# Working through a minibinder for baculoviral IAP repeat containing 5a

Target, baculoviral IAP repeat containing 5a: CMYSEPFRYNMNVMQGEYIKMYFYKNRLDTFSGWPFQEGCVCTPENMAKAGFLHTPTDNSPDVAQCFVCYKELEGWEPEDDPVKEHKSHSPSCAFINLKKDVEELTVEEFIRLQKERQKSYISKRCSQIIEKFEGAAKNTRAEVVKSAMDEE

Starting binder, 92 residues: DLKDLTEEERAKKILEILDSSDGMGIASKEFRDALQIAVPVGAGSEELQISMLRWLYAAIQMVALEDDGKITVKEFLKRLPDFEEKYPMPNQ

This is the structural model for those sequences.
């Protein structure tokens, strides 16, 4: 349930600005309310360079999410290096492992990146659906067992 | 077909198709269908989803037909209307 709401919210951001987020400037534009500005390592510029979008919640103004692997990170400190944090938390992310800017990729390389993005989206979506289904099944089973015991 | 499956069965099948694909698999009809289904329907910004599908479809067709997947994204986007006309998405 927790990941359903954050995932749904973050996916609405990705859907609405999906293709534009492949480009640095559009990621940078999401950071207008980011708490770590000049004097920090995790500046909006460095966050956007590392593939992050600013995805704040009411209770957490520093939530950021990668537009490719969908990894959400929060609890940032001024000295955190966004590239290092991204690689540490999501070492197989296709974006953070790129050797060149997206615009310099060949179309073939870009399609592979898009494929990895879609696989990550589907994987998170499947996990949320399965968790929701398993939770509903457990509740239904508990209700059936309770009903059977009560009719003794 | 994917639309005949339950939501859980569809998600698992789409994931299997995407996991098994590579550069050669990008061209398959099943992969293209999985991409179209995997993009959420009914989310806000439907115009952006359709636009993304159009140019993504053109890029996939360019690679699949061996036209020239070696041009850069920058060059592709510069000529995007030409490629969208050459490889129109078949949802009309």
């Amino acid at each position: 349930c927790m990941y359903s709401e954050p995932f749904r919210y973050n996916m609405n951001v990705m859907q609405g600005e999906y293709i534009k987020m492949y480009f640095y400037k559009n990621r940078l534009d999401t950071f207008s309310g980011w708490p770590f500005q000049e004097g920090c390592v995790c500046t909006p510029e460095n966050m956007a360079k590392a593939g992050f979008l600013h995805t704040p919640t009411d209770n957490s103004p520093d939530v950021a999410q990668c537009f490719v692997c969908y990894k959400e990170l929060e609890g940032w400190e001024p000295e955190d290096d966004p590239v290092k944090e991204h690689k540490s938390h999501s070492p197989s992310c296709a974006f953070i492992n790129l050797k060149k800017d997206v615009e310099e990729l060949t179309v073939e390389e870009f399609i592979r990146l898009q494929k990895e993005r879609q696989k990550s989206y589907i994987s998170k979506r499947c996990s949320q659906i399965i968790e929701k289904f398993e939770g509903a099944a457990k509740n239904t089973r508990a209700e059936v067992v309770k009903s059977a015991m009560d009719e003794e | 077909d994917l639309k005949d499956l339950t939501e859980e069965e569809r998600a698992k099948k789409i994931l299997e198709i995407l996991d098994s694909s590579d550069g050669m698999g990008i061209a398959s009809k099943e992969f293209r269908d999985a991409l179209q289904i995997a993009v959420p329907v009914g989310a806000g910004s439907e115009e952006l989803q359709i636009s993304m599908l159009r140019w993504l479809y053109a890029a996939i067709q360019m690679v699949a037909l061996e036209d020239d997947g070696k041009i850069t994204v920058k060059e592709f986007l510069k000529r995007l209307p030409d490629f969208e006309e050459k490889y129109p998405m078949p949802n009309q």

The site lies mostly along a target helix that carries hydrophobic V107, F110, I111, I122 and I129 among basic K115, K119 and R125. The preceding target stretch, E103 to T106, and a patch from Q15 to F23 complete it.

All structures and binding outcomes here are computed predictions, not measurements. Each round makes one or two replacements in the parent, the best binder so far.

## 1. A59→Q

Problem: Binder A59, in helix 3, rests against target I111. How does a longer, polar glutamine fare?

Solution: It scores below the parent and is set aside. The complex cannot be modelled reliably, but a polar amide probably suits this hydrophobic spot less well than a small methyl group.

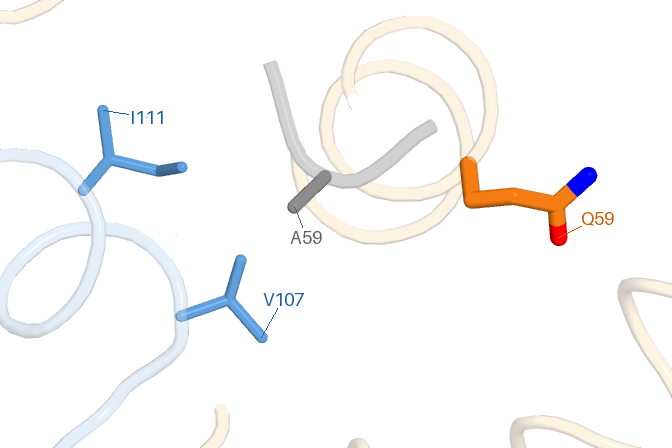
A59→Q is overlaid on the parent's pose, with the old side chain gray, the new one orange and target V107 and I111 blue. In every panel, a dashed line is a polar contact in that particular model; the description keeps to bonds found in a majority of the models.

## 2. A59→R

Problem: What if the same binder alanine, beside target I111, becomes a positively charged arginine?

Solution: Predicted affinity decreases, and alanine stays. The binder's placement is again uncertain. Both results suggest that this position has little room for long, polar side chains.

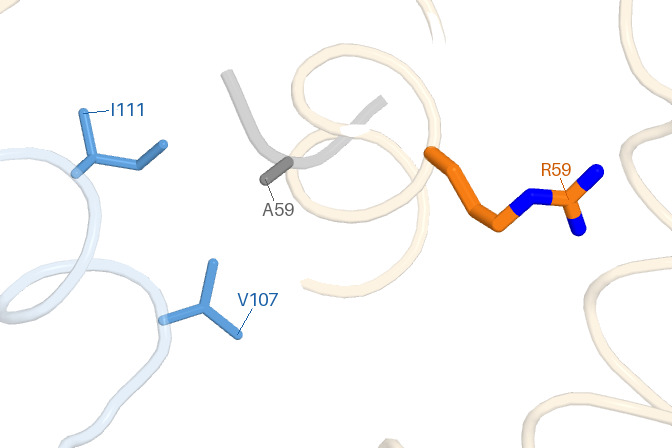
A59→R is overlaid on the parent's pose near target V107 and I111.

## 3. F76→M

Problem: Binder F76, in helix 4, lies against target V107. What does a flexible methionine do here?

Solution: The variant ranks lower and is dropped. No dependable arrangement emerges. Methionine is also hydrophobic, so the ring's bulk and rigidity may be what matters.

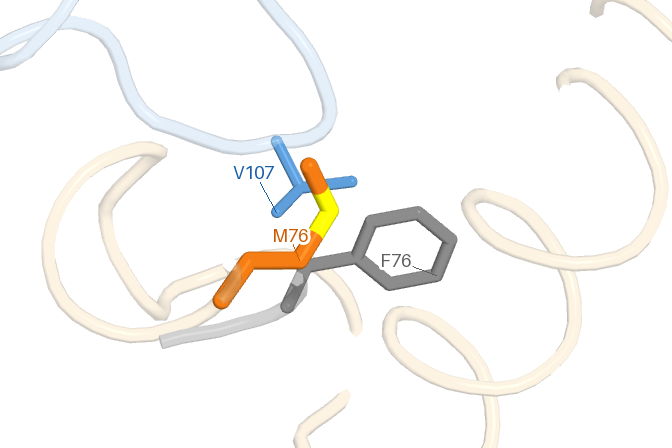
F76→M is shown beside target V107.

## 4. E8→I and L15→I

Problem: In binder helix 1, E8 grazes target F133, while L15 contacts target I122 and S123. What follows when both become isoleucine?

Solution: The pair scores about level with the parent, which is retained. The binder shifts: its I8 and D4 meet target I129, its I15 keeps only target I122, and its G69 loses a backbone hydrogen bond to target V107. Gains and losses may cancel.

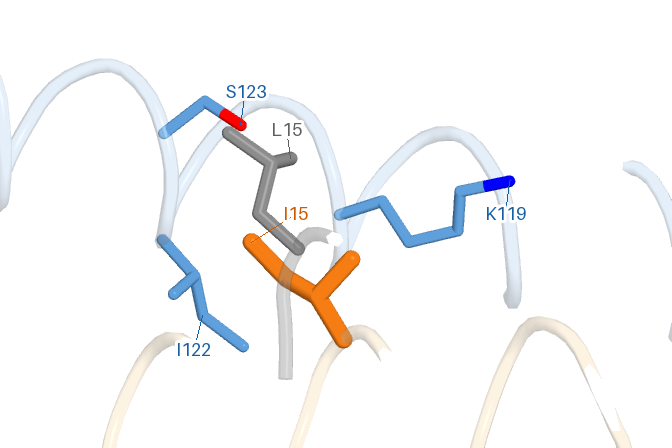
L15→I is shown with target K119, I122 and S123.

## 5. F31→L

Problem: Binder F31, in helix 2, leans on target K115. How does leucine compare?

Solution: It is predicted to impair binding, so F31 remains. The resulting geometry is uncertain; perhaps the smaller side chain fills less of the space beside the lysine's hydrocarbon stem.

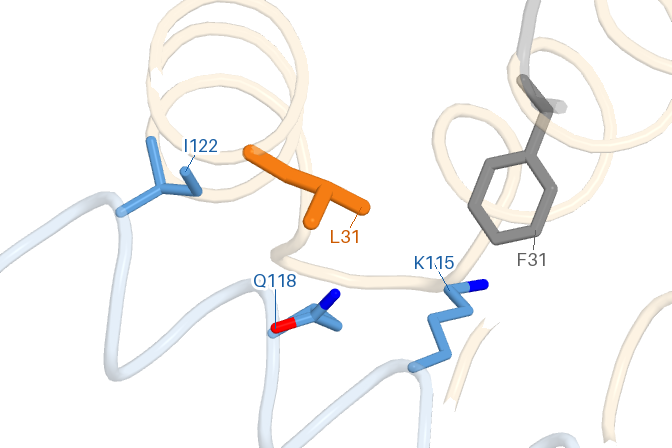
F31→L is overlaid on the parent's pose near target K115, Q118 and I122.

## 6. L48→Y

Problem: Binder L48, in helix 3, sits against target G16. What is the effect of tyrosine?

Solution: It ranks lower, and leucine stays. The model cannot place the binder with confidence. Glycine exposes the target's backbone, where a larger, rigid ring may fit awkwardly.

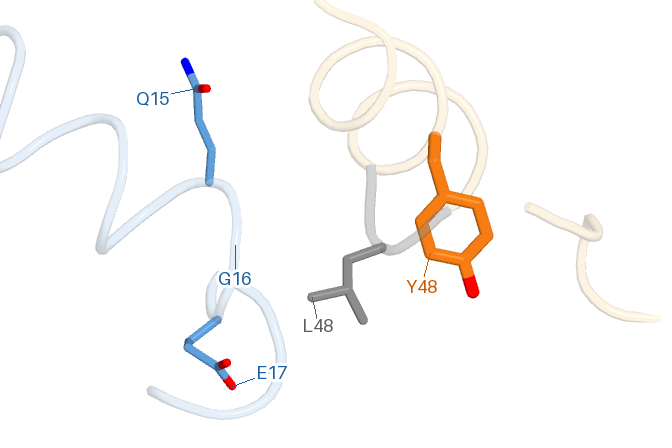
L48→Y is overlaid on the parent's pose near target Q15, G16 and E17.

## 7. A11→M

Problem: Binder A11, in helix 1, touches target C126. What happens with the longer methionine?

Solution: Predicted affinity increases, and this variant becomes the parent. In a shifted pose, binder M11 reaches target I122 and R125, and binder L35 meets target K115. Methionine probably covers nonpolar surface that alanine cannot reach.

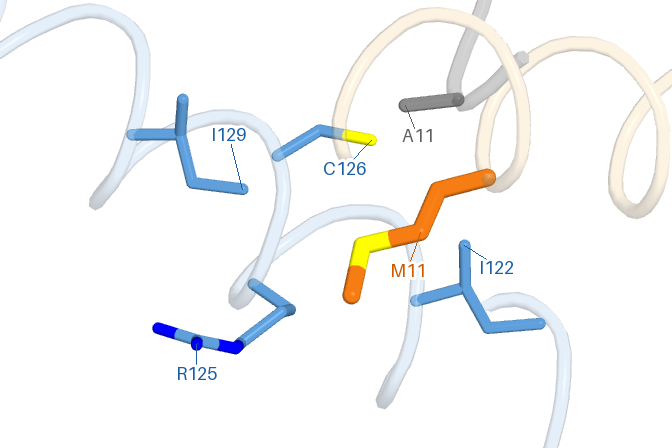
A11→M is shown with target I122, R125, C126 and I129.

## 8. L15→E and G42→R

Problem: Binder L15 now contacts target K119 and I122, while G42, in a binder loop, skims target Y3 and M14. How do two charged replacements fare?

Solution: They score far below the parent and are discarded. No trustworthy complex emerges. Glutamate may bury a charge against the target isoleucine, or losing glycine may strain the loop; the effects cannot be separated.

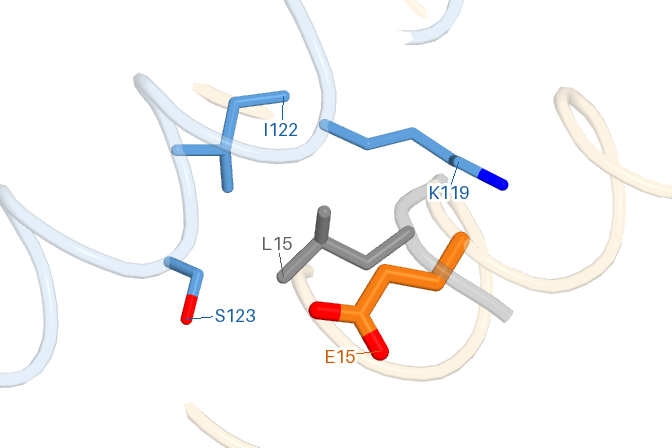
L15→E is shown with target K119, I122 and S123.

## 9. M11→A and Q49→K

Problem: Binder M11 lies against target I122 and R125, while Q49 in binder helix 3 has no lasting target contact. What comes of restoring alanine and adding lysine?

Solution: The pair ranks lower, leaving the parent unchanged. Binder A11 returns to target C126, binder K49 finds no steady partner, and other contacts rearrange as the pose shifts. Round 7 points to losing methionine as a likely cause, though lysine may contribute.

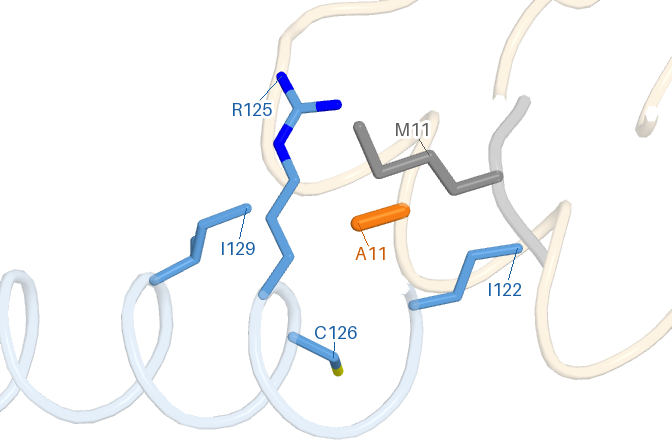
M11→A is shown with target I122, R125, C126 and I129.

## 10. M62→Q

Problem: Binder M62, in helix 3, contacts target V107. How does glutamine, similar in length but polar, compare?

Solution: Predicted affinity decreases sharply, so methionine stays. The binding mode is unresolved. Because the two side chains are close in size, lost hydrophobic character is the likelier explanation.

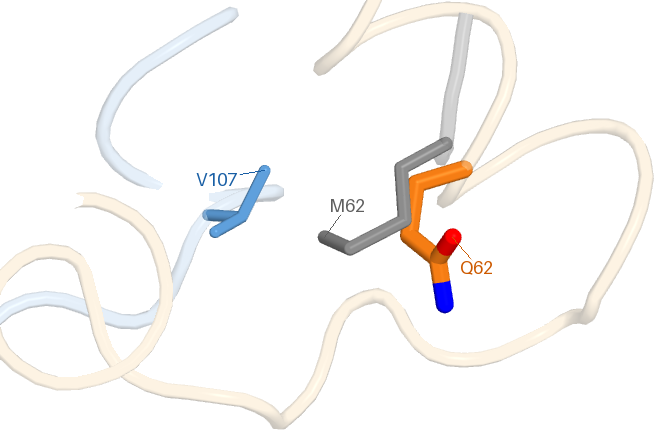
M62→Q is shown beside target V107.

## 11. K12→W and V39→M

Problem: K12 in binder helix 1 brushes target C126, and V39 in binder helix 2 lightly touches target M14, Q15 and G16. What do larger hydrophobic residues do here?

Solution: The variant ranks far lower and is dropped. Binder W12 still only brushes target C126, while binder M39 meets target I122. The pose shifts, and binder F31 and L35 leave target K115, among other changes. Added bulk at either position may displace helix 2.

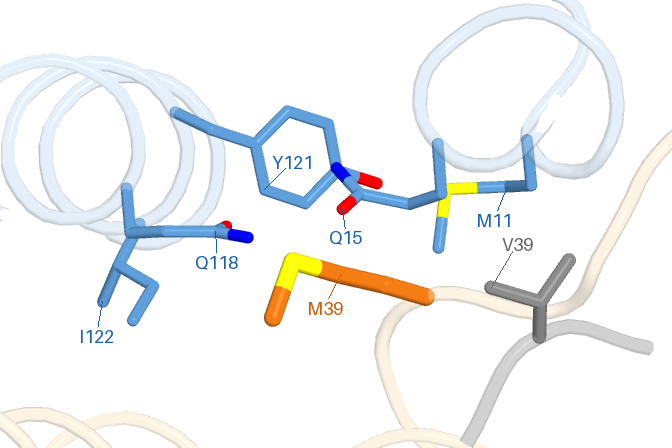
V39→M is shown with the parent overlaid on the new pose, near target M11, Q15, Q118, Y121 and I122.

## 12. I60→V

Problem: Binder I60, in helix 3, presses against target I111. What does trimming it by one carbon do?

Solution: Valine scores below the parent and is not kept. It still touches target I111, as binder A59 now does, but the pose shifts and binder L35 leaves target K115. Isoleucine's extra carbon may help set the spacing between the helices.

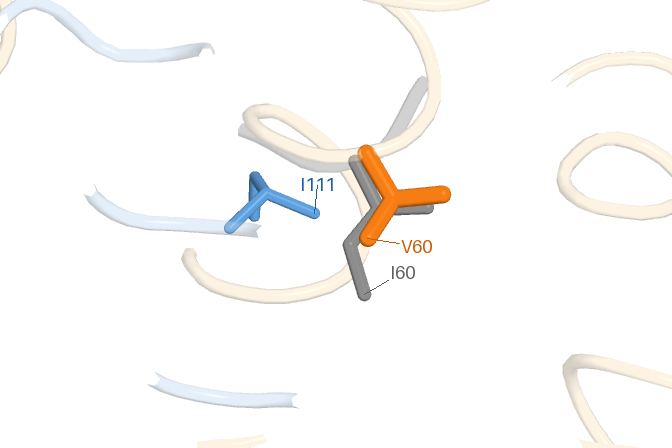
I60→V is shown beside target I111.

## 13. L18→I

Problem: Binder L18, in helix 1, contacts target Q118 and K119. How does its isomer fare?

Solution: Isoleucine is predicted to impair binding greatly, so leucine remains. Binder I18 meets target K119 and I122 in a shifted pose, while binder F31 and L35 lose target K115. Branching nearer the backbone may disturb the fit of the helix.

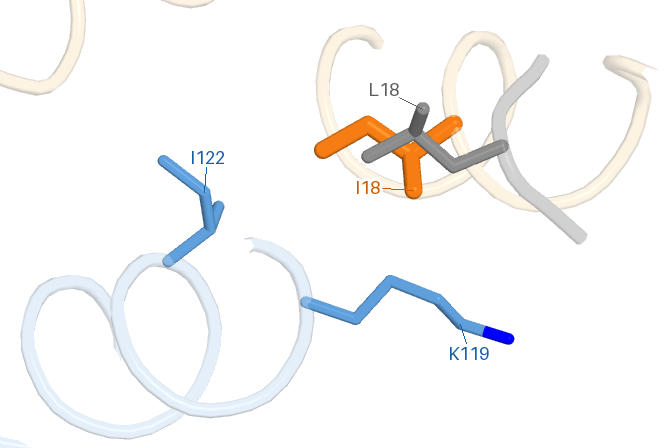
L18→I is shown with the parent overlaid on the new pose, near target K119 and I122.

## 14. S21→L and W55→F

Problem: S21 in binder helix 1 has no steady target partner in this parent, while W55 in binder helix 3 contacts target I19 and F110. What follows from enlarging the first and shrinking the second?

Solution: The pair ranks higher and becomes the parent. Binder L21 lies against target K115 and makes a backbone hydrogen bond to target R112, while binder F55 keeps both of tryptophan's partners. As the pose shifts, binder D22 forms a salt bridge with target K115, though it also nears the like-charged target E116. The new helix 1 contacts or the smaller ring may help, but neither replacement is tested alone. Binder F31 and L35 lose target K115 here too, so that loss alone does not explain the earlier declines.

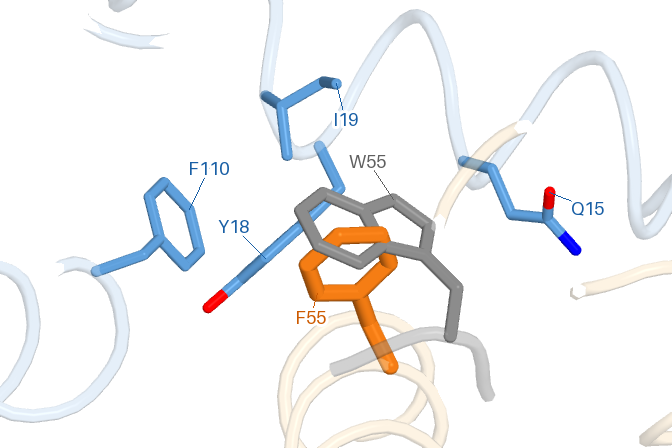
W55→F is shown with target Q15, Y18, I19 and F110.

## 15. L77→K

Problem: Binder L77, in helix 4, only grazes target F23. What does lysine do here?

Solution: Predicted affinity decreases, and leucine stays. Binder K77 contacts target F23 and forms a salt bridge with target E103, while binder L48 gains target Y18. These added contacts do not explain the result.

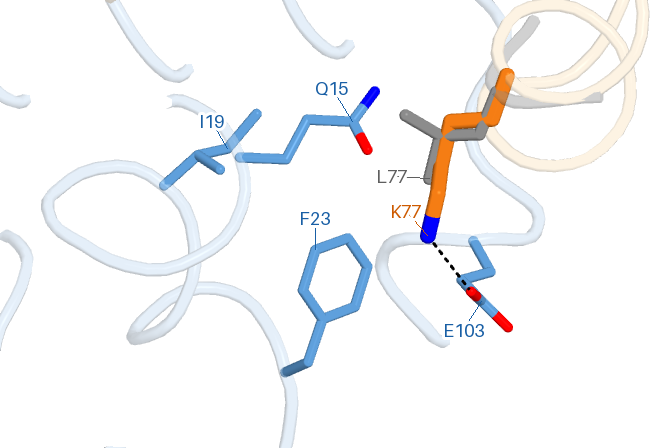
L77→K is shown with target Q15, I19, F23 and E103.

## 16. M52→L

Problem: Binder M52, in helix 3, lies against target Y18 and Q114. How does branched leucine compare?

Solution: It is predicted to improve binding and is carried forward. Binder L52 keeps both partners and adds target I19. Elsewhere, binder L18 gains target K115, and binder A59 loses target I111. Leucine may fill this space more snugly while giving up less flexibility.

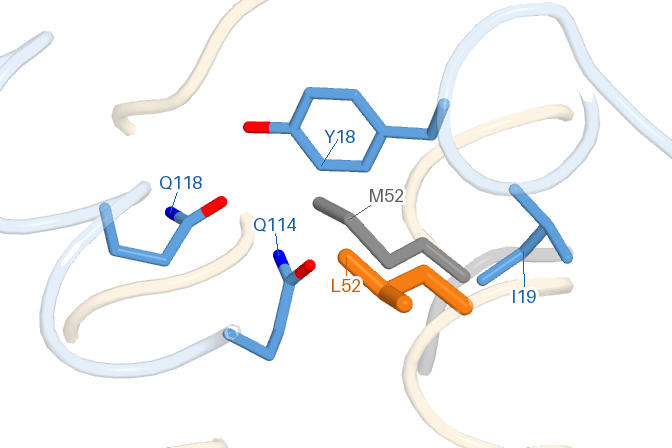
M52→L is shown with target Y18, I19, Q114 and Q118.

## 17. E7→L

Problem: Binder E7, in helix 1, forms a salt bridge with target R125 and touches target I129. What is the effect of leucine?

Solution: It scores far below the parent and is discarded. The complex is too uncertain to read. Leucine cannot pair with arginine's charge, which suggests that the salt bridge helps anchor this end of the helix.

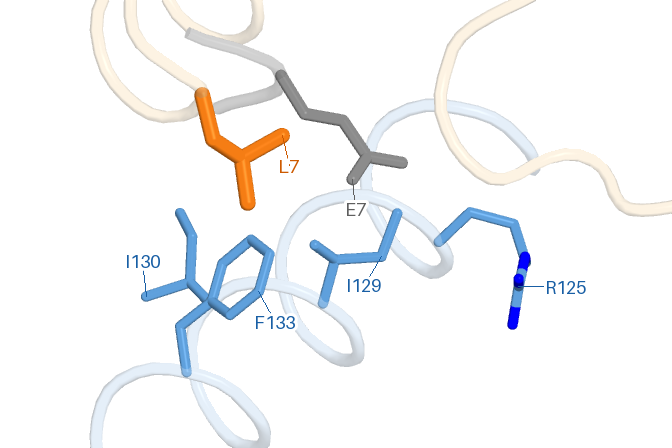
E7→L is shown with target R125, I129, I130 and F133.

## 18. F76→V

Problem: Binder F76 still rests against target V107. How does a compact valine fare?

Solution: It ranks far lower, so phenylalanine remains. As with methionine, no reliable placement emerges. Both results suggest that the large ring fills space at the interface, and perhaps supports the binder's own fold.

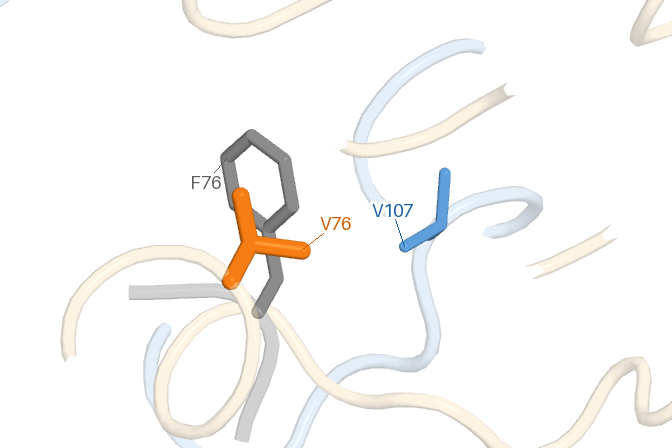
F76→V is shown beside target V107.

## The resulting design

The best design is the round 16 variant, carrying A11→M, S21→L, M52→L and W55→F. It ranks far higher than the start, and its interface is predicted with confidence.

Final binder: DLKDLTEEERMKKILEILDSLDGMGIASKEFRDALQIAVPVGAGSEELQISLLRFLYAAIQMVALEDDGKITVKEFLKRLPDFEEKYPMPNQ

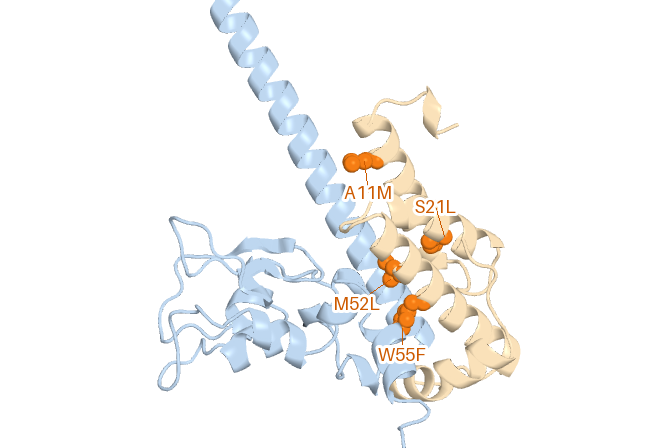
The whole final complex shows the target in pale blue and the binder in pale orange, with side chains that differ from the start as orange spheres.

## What this target wants from a binder

Along target K115 to I129, the predictions favor a binder helix with hydrophobic side chains flanked by acids. Binder M11, L15, L18 and L21 supply the nonpolar surface, with methionine preferred over alanine at 11 and leucine over isoleucine at 18. Binder E7, D19 and D22 pair with target R125, K119 and K115, respectively, although only E7 is tested by replacement.

Around target V107 and I111, the predictions favor closely fitted nonpolar binder residues: small A59, full-length I60, hydrophobic M62 and aromatic F76. Nearby, binder I71, V73 and K74 make backbone hydrogen bonds to target V107, L105 and E103. At target Y18, I19 and F110, binder L52 is favored, and F55 is accommodated as part of a paired replacement.

The predictions argue against long polar side chains at binder positions 59 and 62, smaller residues at 31, 60 and 76, tyrosine at 48, and trading the acid at 7 for leucine. They also disfavor lysine at 77 despite its new salt bridge, so extra modelled contacts need not mean higher predicted affinity.